# A helical minibinder against an Orc1-like ATPase domain protein

The binder covered a largely hydrophobic surface on an Orc1-like AAA ATPase domain-containing protein from Ustilaginomycotina, where a helix lay beside strands and loops. All structures and outcomes here were predicted by computation, and none was tested experimentally.

Target sequence: MSGASSNLTERMDLPGHEQTRQFVQQTGAATFTLDGERGTGKSQLCAQQADGRFTCVEIALEAKSLFSTMQSLNFFCTLPQDPAKTHINCQRIPSS

Starting binder, 76 residues: SEREVLNEMKNQLKIGILFFGGEKMSDDDKELLKNWLKMLARMTAKKHPEYKDEIEEFKREHLERIDELIKEFASQ

In silico complex, binder last:
């Protein structure tokens, strides 16, 4: 119905932001990886579950936008120093 | 040591500058980089609270000069 309220963060309007929030909430994971090709408008977000299993979804966000969404959800994302790696690791920031 | 902590922050910033596009970075990408640097400083200060003031100064200085740093680090 209404998305009419002023939106201070334009990225928060994208459907991919809501998909990301729900995926993070549903998995409850503390560690995620993300990977996305530049210019495709989509990225893969994978949750590392407590048992070591990975659960992945496709998010309709560029990698940079998904990076920003993860930061808004209180995750710190680090970039790989090894040039052979292409994905970004995001870890939940402790509340305390 | 303080020097080692600040050098690690600088290495991470260099990698981040390259990831977000180097010298071709858009204004939107620059804002993402700036937000990331702020979080890097917070995480580093939690790990090394004894250097909290130095880390905050590193953050402030590098945010202020981000355009110069992008050119410097993208050329390395």

The binder's first helix laid Ile15 and Phe19 against target Leu79, and Phe20 against target Lys64 and Phe67. Its second helix gathered Trp36, Met39, Leu40 and Met43 around target Phe76, while its Asp29 formed a salt bridge with target Lys64. Each trial edited the best binder so far, called the template.

## The two contact helices

Trial 1 changed phenylalanine 19 to valine, leucine 32 to alanine and tryptophan 36 to tyrosine, making for an essentially unchanged binder in the prediction. Val19 kept target Leu79 but lost Ile88, and Ala32 only grazed target Ser68 and Gln71. Tyr36 still lay against target Phe67 and Phe76, without the hydrogen bond to the Cys77 backbone. The contacts did not explain why these losses cost so little.

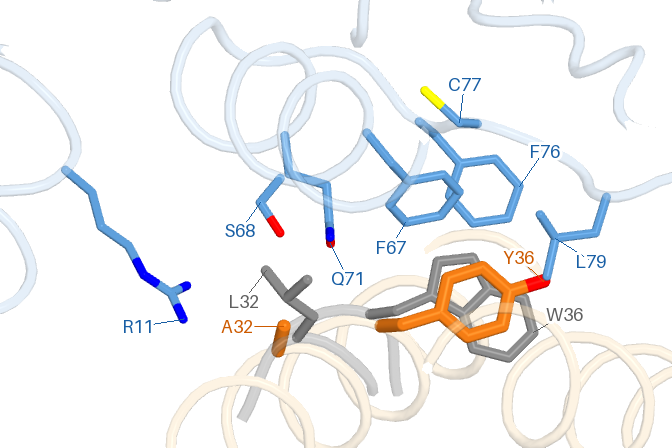
Tryptophan 36 to tyrosine and leucine 32 to alanine, with old side chains gray, new ones orange, and target residues, including Phe67, Ser68, Phe76 and Cys77, blue. Dashes in these pictures mark polar contacts in a single prediction; only those that persist from model to model count as bonds in the text.

In trial 2, isoleucine 15 to threonine with leucine 32 to tyrosine had no real effect on predicted binding. Thr15 held target Leu79 but let go of Gln81. Tyr32 rested on target Ser68 as leucine had, suggesting room for a ring there.

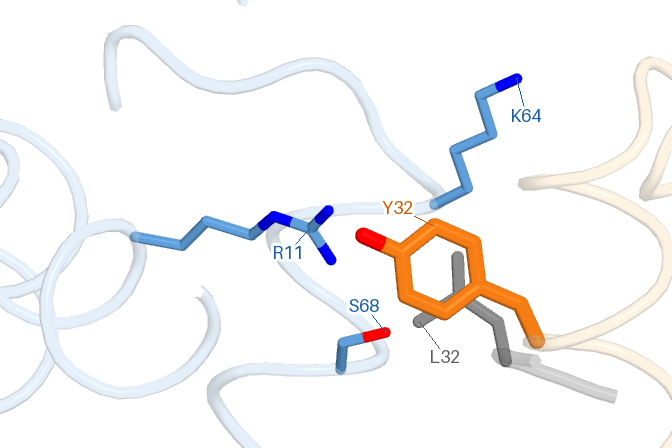
Leucine 32 to tyrosine, near target Lys64 and Ser68.

The trial 3 variant, with isoleucine 15 to valine, aspartate 28 to proline and leucine 40 to phenylalanine, showed about the same computed binding. The shorter Val15 only brushed target Leu79, Pro80 and Gln81. Phe40 preserved the hydrophobic contact with target Phe76, and position 28 had no lasting contact either way.

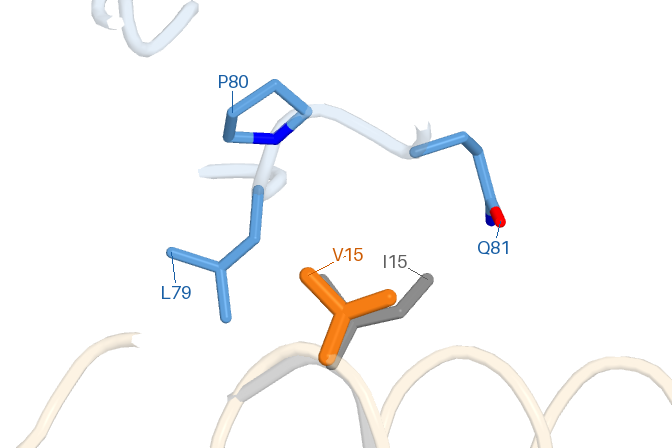
Isoleucine 15 to valine, beside target Leu79, Pro80 and Gln81.

Trial 4 combined aspartate 29 to serine with leucine 40 to glutamate, and was predicted to bind the target worse. The binder could no longer be placed reliably. Either removing the charge that paired with target Lys64 or putting a carboxylate beside target Phe76 could have been responsible.

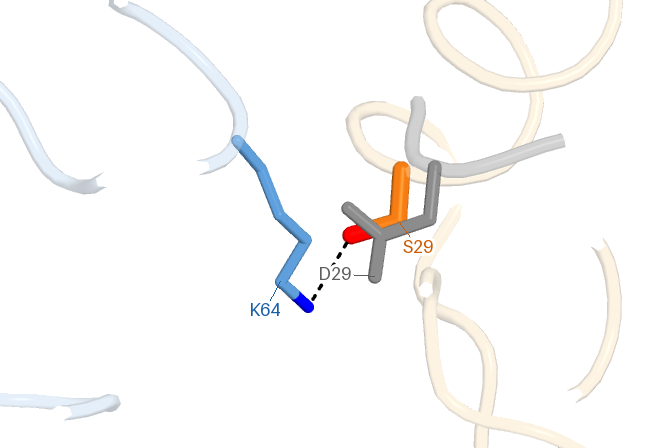
Aspartate 29 to serine, with target Lys64.

The modelled outcome of trial 5, phenylalanine 20 to tryptophan and methionine 39 to valine, was no real change in binding. Trp20 covered target Lys64 and Phe67 as the smaller ring had. Val39 lost target Gln71 but retained Phe76 and Ile93, perhaps the more important partners.

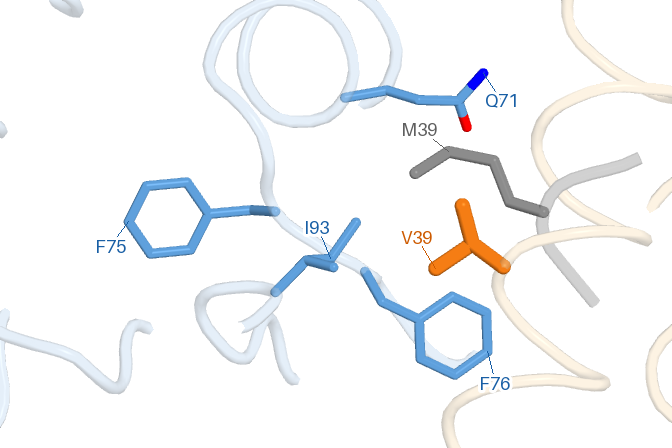
Methionine 39 to valine, among target Gln71, Phe76 and Ile93.

In trial 6, isoleucine 15 to phenylalanine and phenylalanine 19 to glycine made for a worse predicted binder, with no dependable placement. Both original side chains had covered target Leu79. Glycine offers no side chain and destabilizes helices, while a ring at 15 may have crowded the target loop, but the effects were not separated.

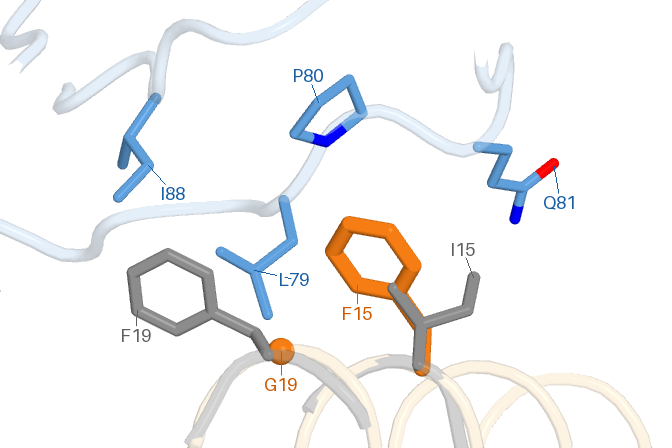
Isoleucine 15 to phenylalanine and phenylalanine 19 to glycine, overlaid on the template's pose near target Leu79, Gln81 and Ile88.

Trial 7 changed glutamate 2 to lysine, aspartate 28 to glutamate and methionine 43 to glutamate, with no appreciable effect on computed binding. Positions 2 and 28 stayed out of steady contact. Glu43 kept target Phe76 and added Ile93, possibly using its methylene groups while leaving the charge exposed.

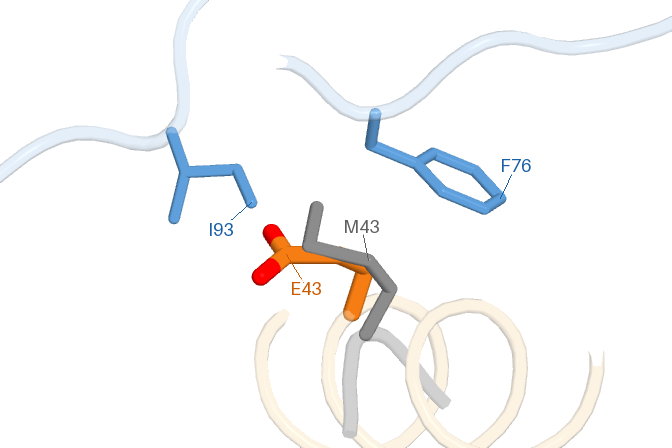
Methionine 43 to glutamate, beside target Phe76 and Ile93.

The trial 8 variant, aspartate 29 to leucine with leucine 40 to proline, showed poorer predicted binding, and its position was uncertain. Leucine could not replace the salt bridge to target Lys64, and proline probably disturbed the helix facing target Phe76.

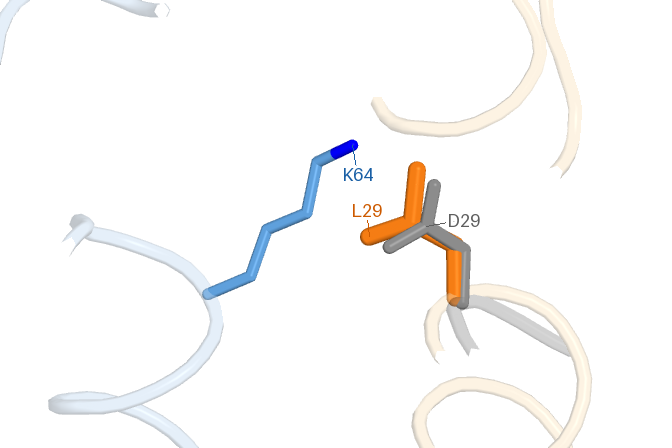
Aspartate 29 to leucine, overlaid on the template's pose beside target Lys64.

With glutamate 8 to phenylalanine and phenylalanine 19 to tyrosine, trial 9 was expected to bind about as well as the template. Position 8 lost its faint contact with target Gln81. Tyr19 retained target Leu79 and Ile88, apparently accommodating its hydroxyl, although binder Trp36 came off target Phe76.

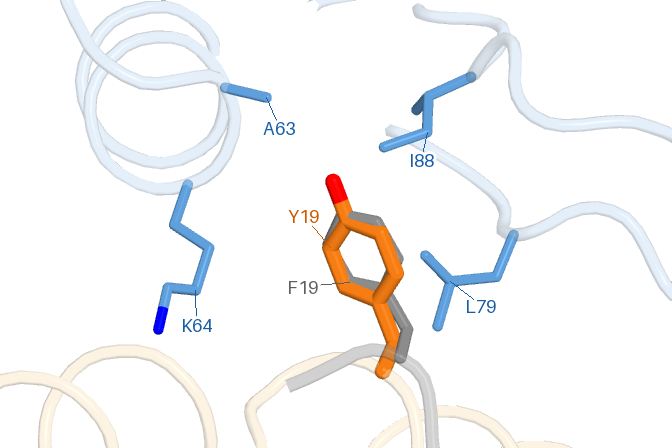
Phenylalanine 19 to tyrosine, among target Ala63, Lys64, Leu79 and Ile88.

The computed outcome of trial 10, glutamine 12 to asparagine and methionine 39 to valine, was little change in binding. The shorter Asn12 gave up a glancing contact with target Gln81, and Val39 again held target Phe76 and Ile93 without Gln71.

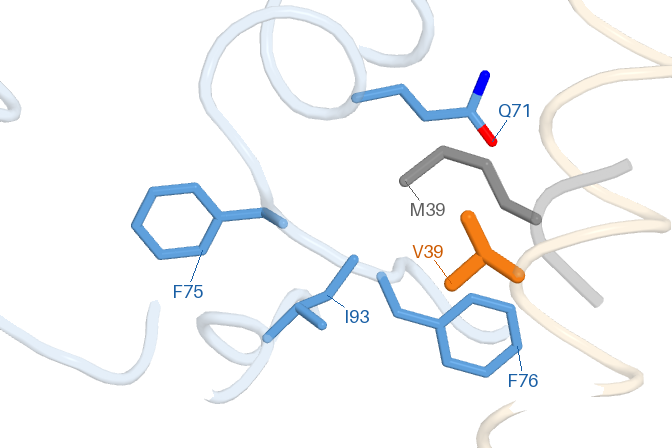
Methionine 39 to valine, with target Gln71, Phe75, Phe76 and Ile93.

## Around target Phe76, Lys64 and Leu79

In trial 11, methionine 39 to glutamine and leucine 40 to phenylalanine made for a comparable predicted binder. Gln39 kept only target Ile93, losing Gln71 and Phe76. Phe40 stayed on target Phe76 and binder Met43 gained target Pro94, which may have compensated.

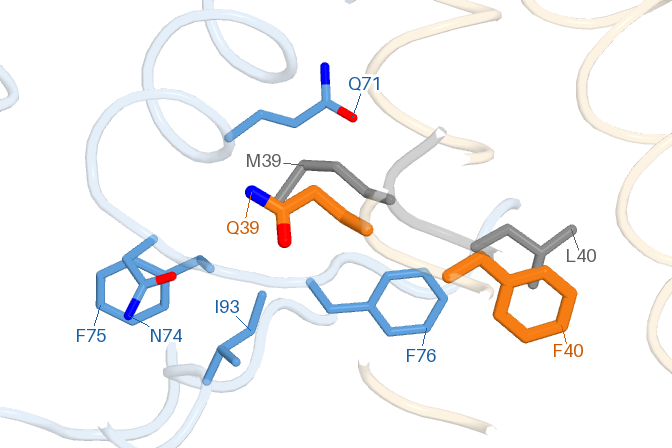
Methionine 39 to glutamine and leucine 40 to phenylalanine, near target Gln71, Phe76 and Ile93.

In trial 12, phenylalanine 19 to valine with aspartate 29 to histidine weakened predicted binding and left no trustworthy pose. Val19 had been tolerated in trial 1, so suspicion fell on the histidine, or on giving up the contacts with target Ile88 and Lys64 together.

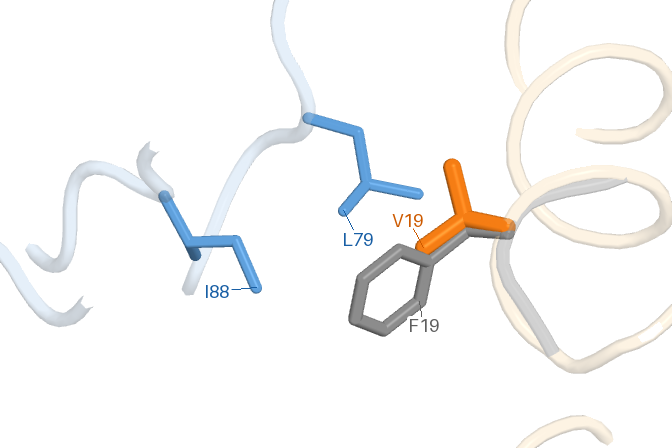
Phenylalanine 19 to valine, overlaid on the template's pose beside target Leu79 and Ile88.

The trial 13 variant, aspartate 29 to serine with leucine 40 to phenylalanine, showed essentially unchanged modelled binding. Ser29 merely skimmed target Lys64, while Phe40 maintained contact with target Phe76. The salt bridge thus seemed dispensable here, which pointed to Glu40 as the likelier problem in trial 4.

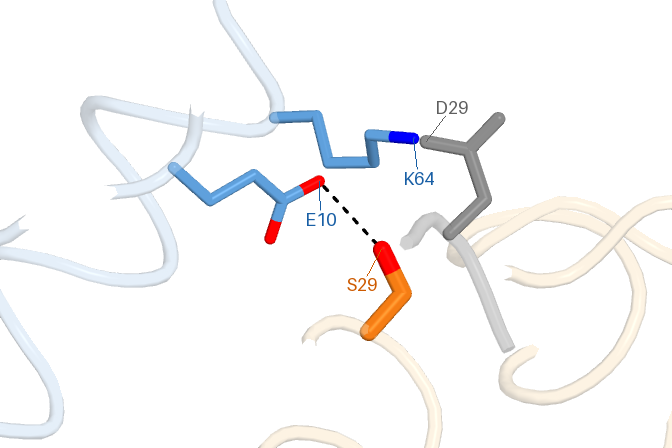
Aspartate 29 to serine, near target Glu10 and Lys64.

Trial 14 changed isoleucine 15 to leucine and leucine 40 to methionine. It was predicted to bind the target better and became the template. Leu15 kept target Leu79 and Gln81, Met40 kept target Phe76, and binder Phe19 newly reached target Ala63. Leucine suits a helix better than isoleucine, and flexible methionine can settle against an aromatic ring, so either might have helped.

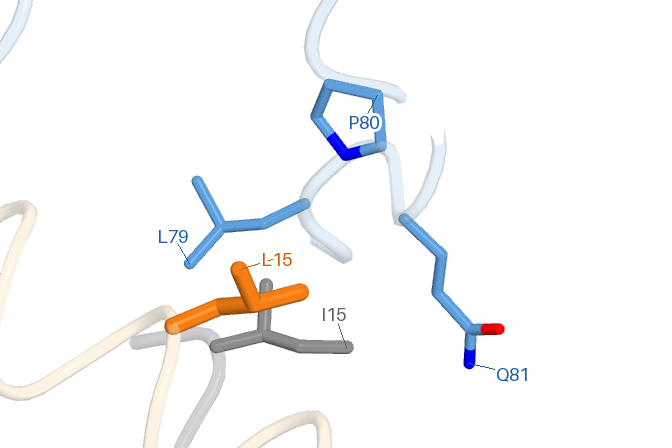
Isoleucine 15 to leucine, beside target Leu79, Pro80 and Gln81.

For trial 15, glutamine 12 to histidine, leucine 15 to phenylalanine and methionine 39 to tyrosine, the outcome was a large predicted loss of binding. No reliable placement emerged. In the template, Gln12 had hydrogen-bonded to the backbone of target Leu79, Leu15 had lain against that residue, and Met39 had met target Gln71, Phe76 and Ile93. The new rings may have fitted poorly. Phe15 had now appeared in two setbacks, though never alone.

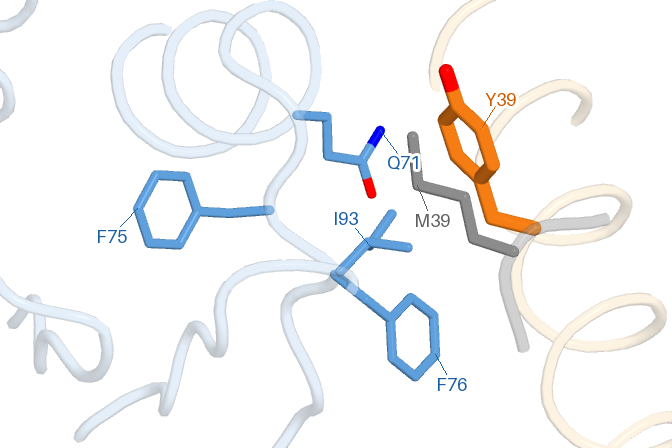
Methionine 39 to tyrosine, among target Gln71, Phe76 and Ile93.

## Target Phe67, Phe76 and the binder's periphery

In trial 16, glutamate 4 to alanine and phenylalanine 20 to leucine made for a far better predicted binder, and both were carried forward. Position 4 had no steady contact before or after. Leu20 kept target Lys64 but left Phe67, while binder Leu32 gained target Phe67 and Gln71, and binder Trp36 lost Gln71. The smaller Leu20 may have let the helices settle differently, though Ala4 could also have stabilized its helix.

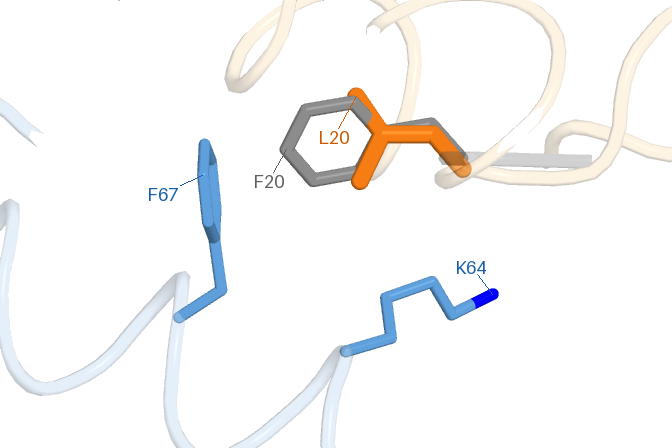
Phenylalanine 20 to leucine, beside target Lys64 and Phe67.

In trial 17, methionine 40 to valine, methionine 43 to glutamate and leucine 69 to isoleucine greatly weakened computed binding. Val40 and Glu43 still touched target Phe76, but position 43 lost target Ile93 and Pro94, and binder Trp36 regained target Gln71. Position 69, in the third helix, stayed off the interface. Glu43 had been tolerated in trial 7, so the cost may have depended on this template, or come from placing beta-branched residues in helices.

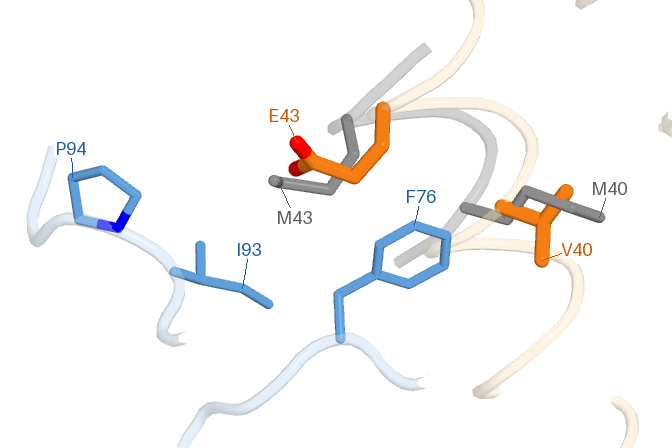
Methionine 43 to glutamate and methionine 40 to valine, near target Phe76, Ile93 and Pro94.

The trial 18 variant, with glycine 16 to threonine, lysine 38 to arginine and glutamate 64 to alanine, showed better predicted binding and became the template. Thr16 lightly touched target Phe67 as well as Leu79, while binder positions 38 and 64 made no steady contact. Binder Leu20 regained target Phe67 as Leu32 left it, and they formed backbone hydrogen bonds with target Lys64 and Gln71, respectively. Binder Asp29 stopped packing against target Lys64 but kept the salt bridge. Replacing glycine may have steadied the helix, although no edit was isolated.

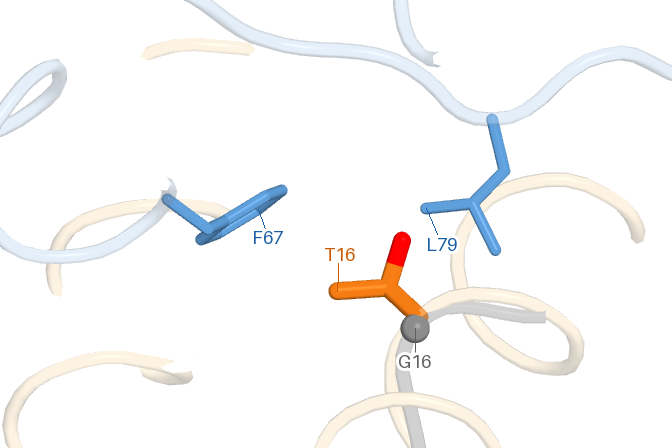
Glycine 16 to threonine, beside target Phe67 and Leu79.

Trial 19, lysine 24 to aspartate with glutamate 50 to glutamine, was predicted to bind about as well, and the template stood. Both positions lay in binder loops, without lasting target contacts before or after.

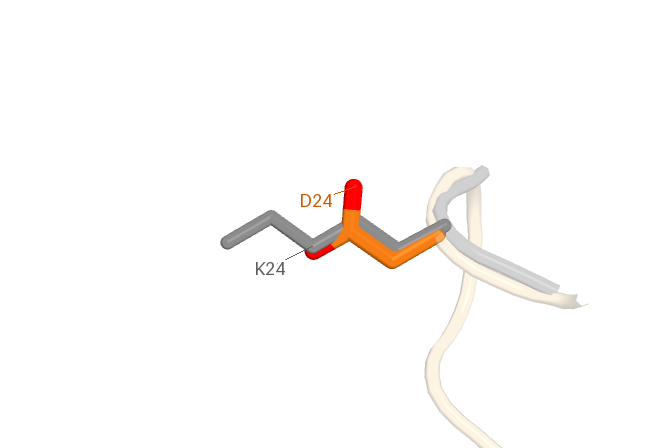
Lysine 24 to aspartate, with no target residue near enough to draw.

## The whole interface

The best design came from trial 18 and was predicted to bind far better than the start, with a confidently modelled interface. It carried the new residues Ala4, Leu15, Thr16, Leu20, Arg38, Met40 and Ala64.

Final sequence: SERAVLNEMKNQLKLTILFLGGEKMSDDDKELLKNWLRMMARMTAKKHPEYKDEIEEFKREHLARIDELIKEFASQ

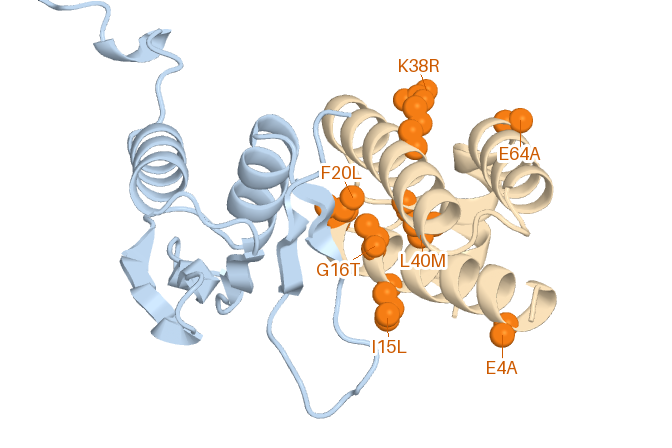
The final complex, with the target pale blue, the binder pale orange and side chains changed from the start as orange spheres.

The predictions favored a hydrophobic face spanning two helices. On the first, that meant leucine at 15 against target Leu79, an aromatic ring at 19 reaching from target Ala63 and Phe67 to Leu79 and Ile88, and leucine at 20 on target Lys64 and Phe67. On the second, Leu32 met target Ser68 and Gln71, Trp36 bridged target Phe67 and Phe76 while hydrogen-bonding to the Cys77 backbone, and methionines 39, 40 and 43 surrounded target Phe76. Polar contacts edged this face, with binder Glu8, Gln12 and Asp29 engaging target Gln81, the Leu79 backbone and Lys64, respectively.

The predictions went against variants with phenylalanine at binder position 15, glycine at 19, leucine or histidine at 29, or glutamate, proline or valine at 40, and against the one carrying His12 and Tyr39. Each came with other edits, so these remained cautions. Overall, the predictions favored helix-friendly, moderately sized hydrophobic side chains around the binder's Phe19 and Trp36.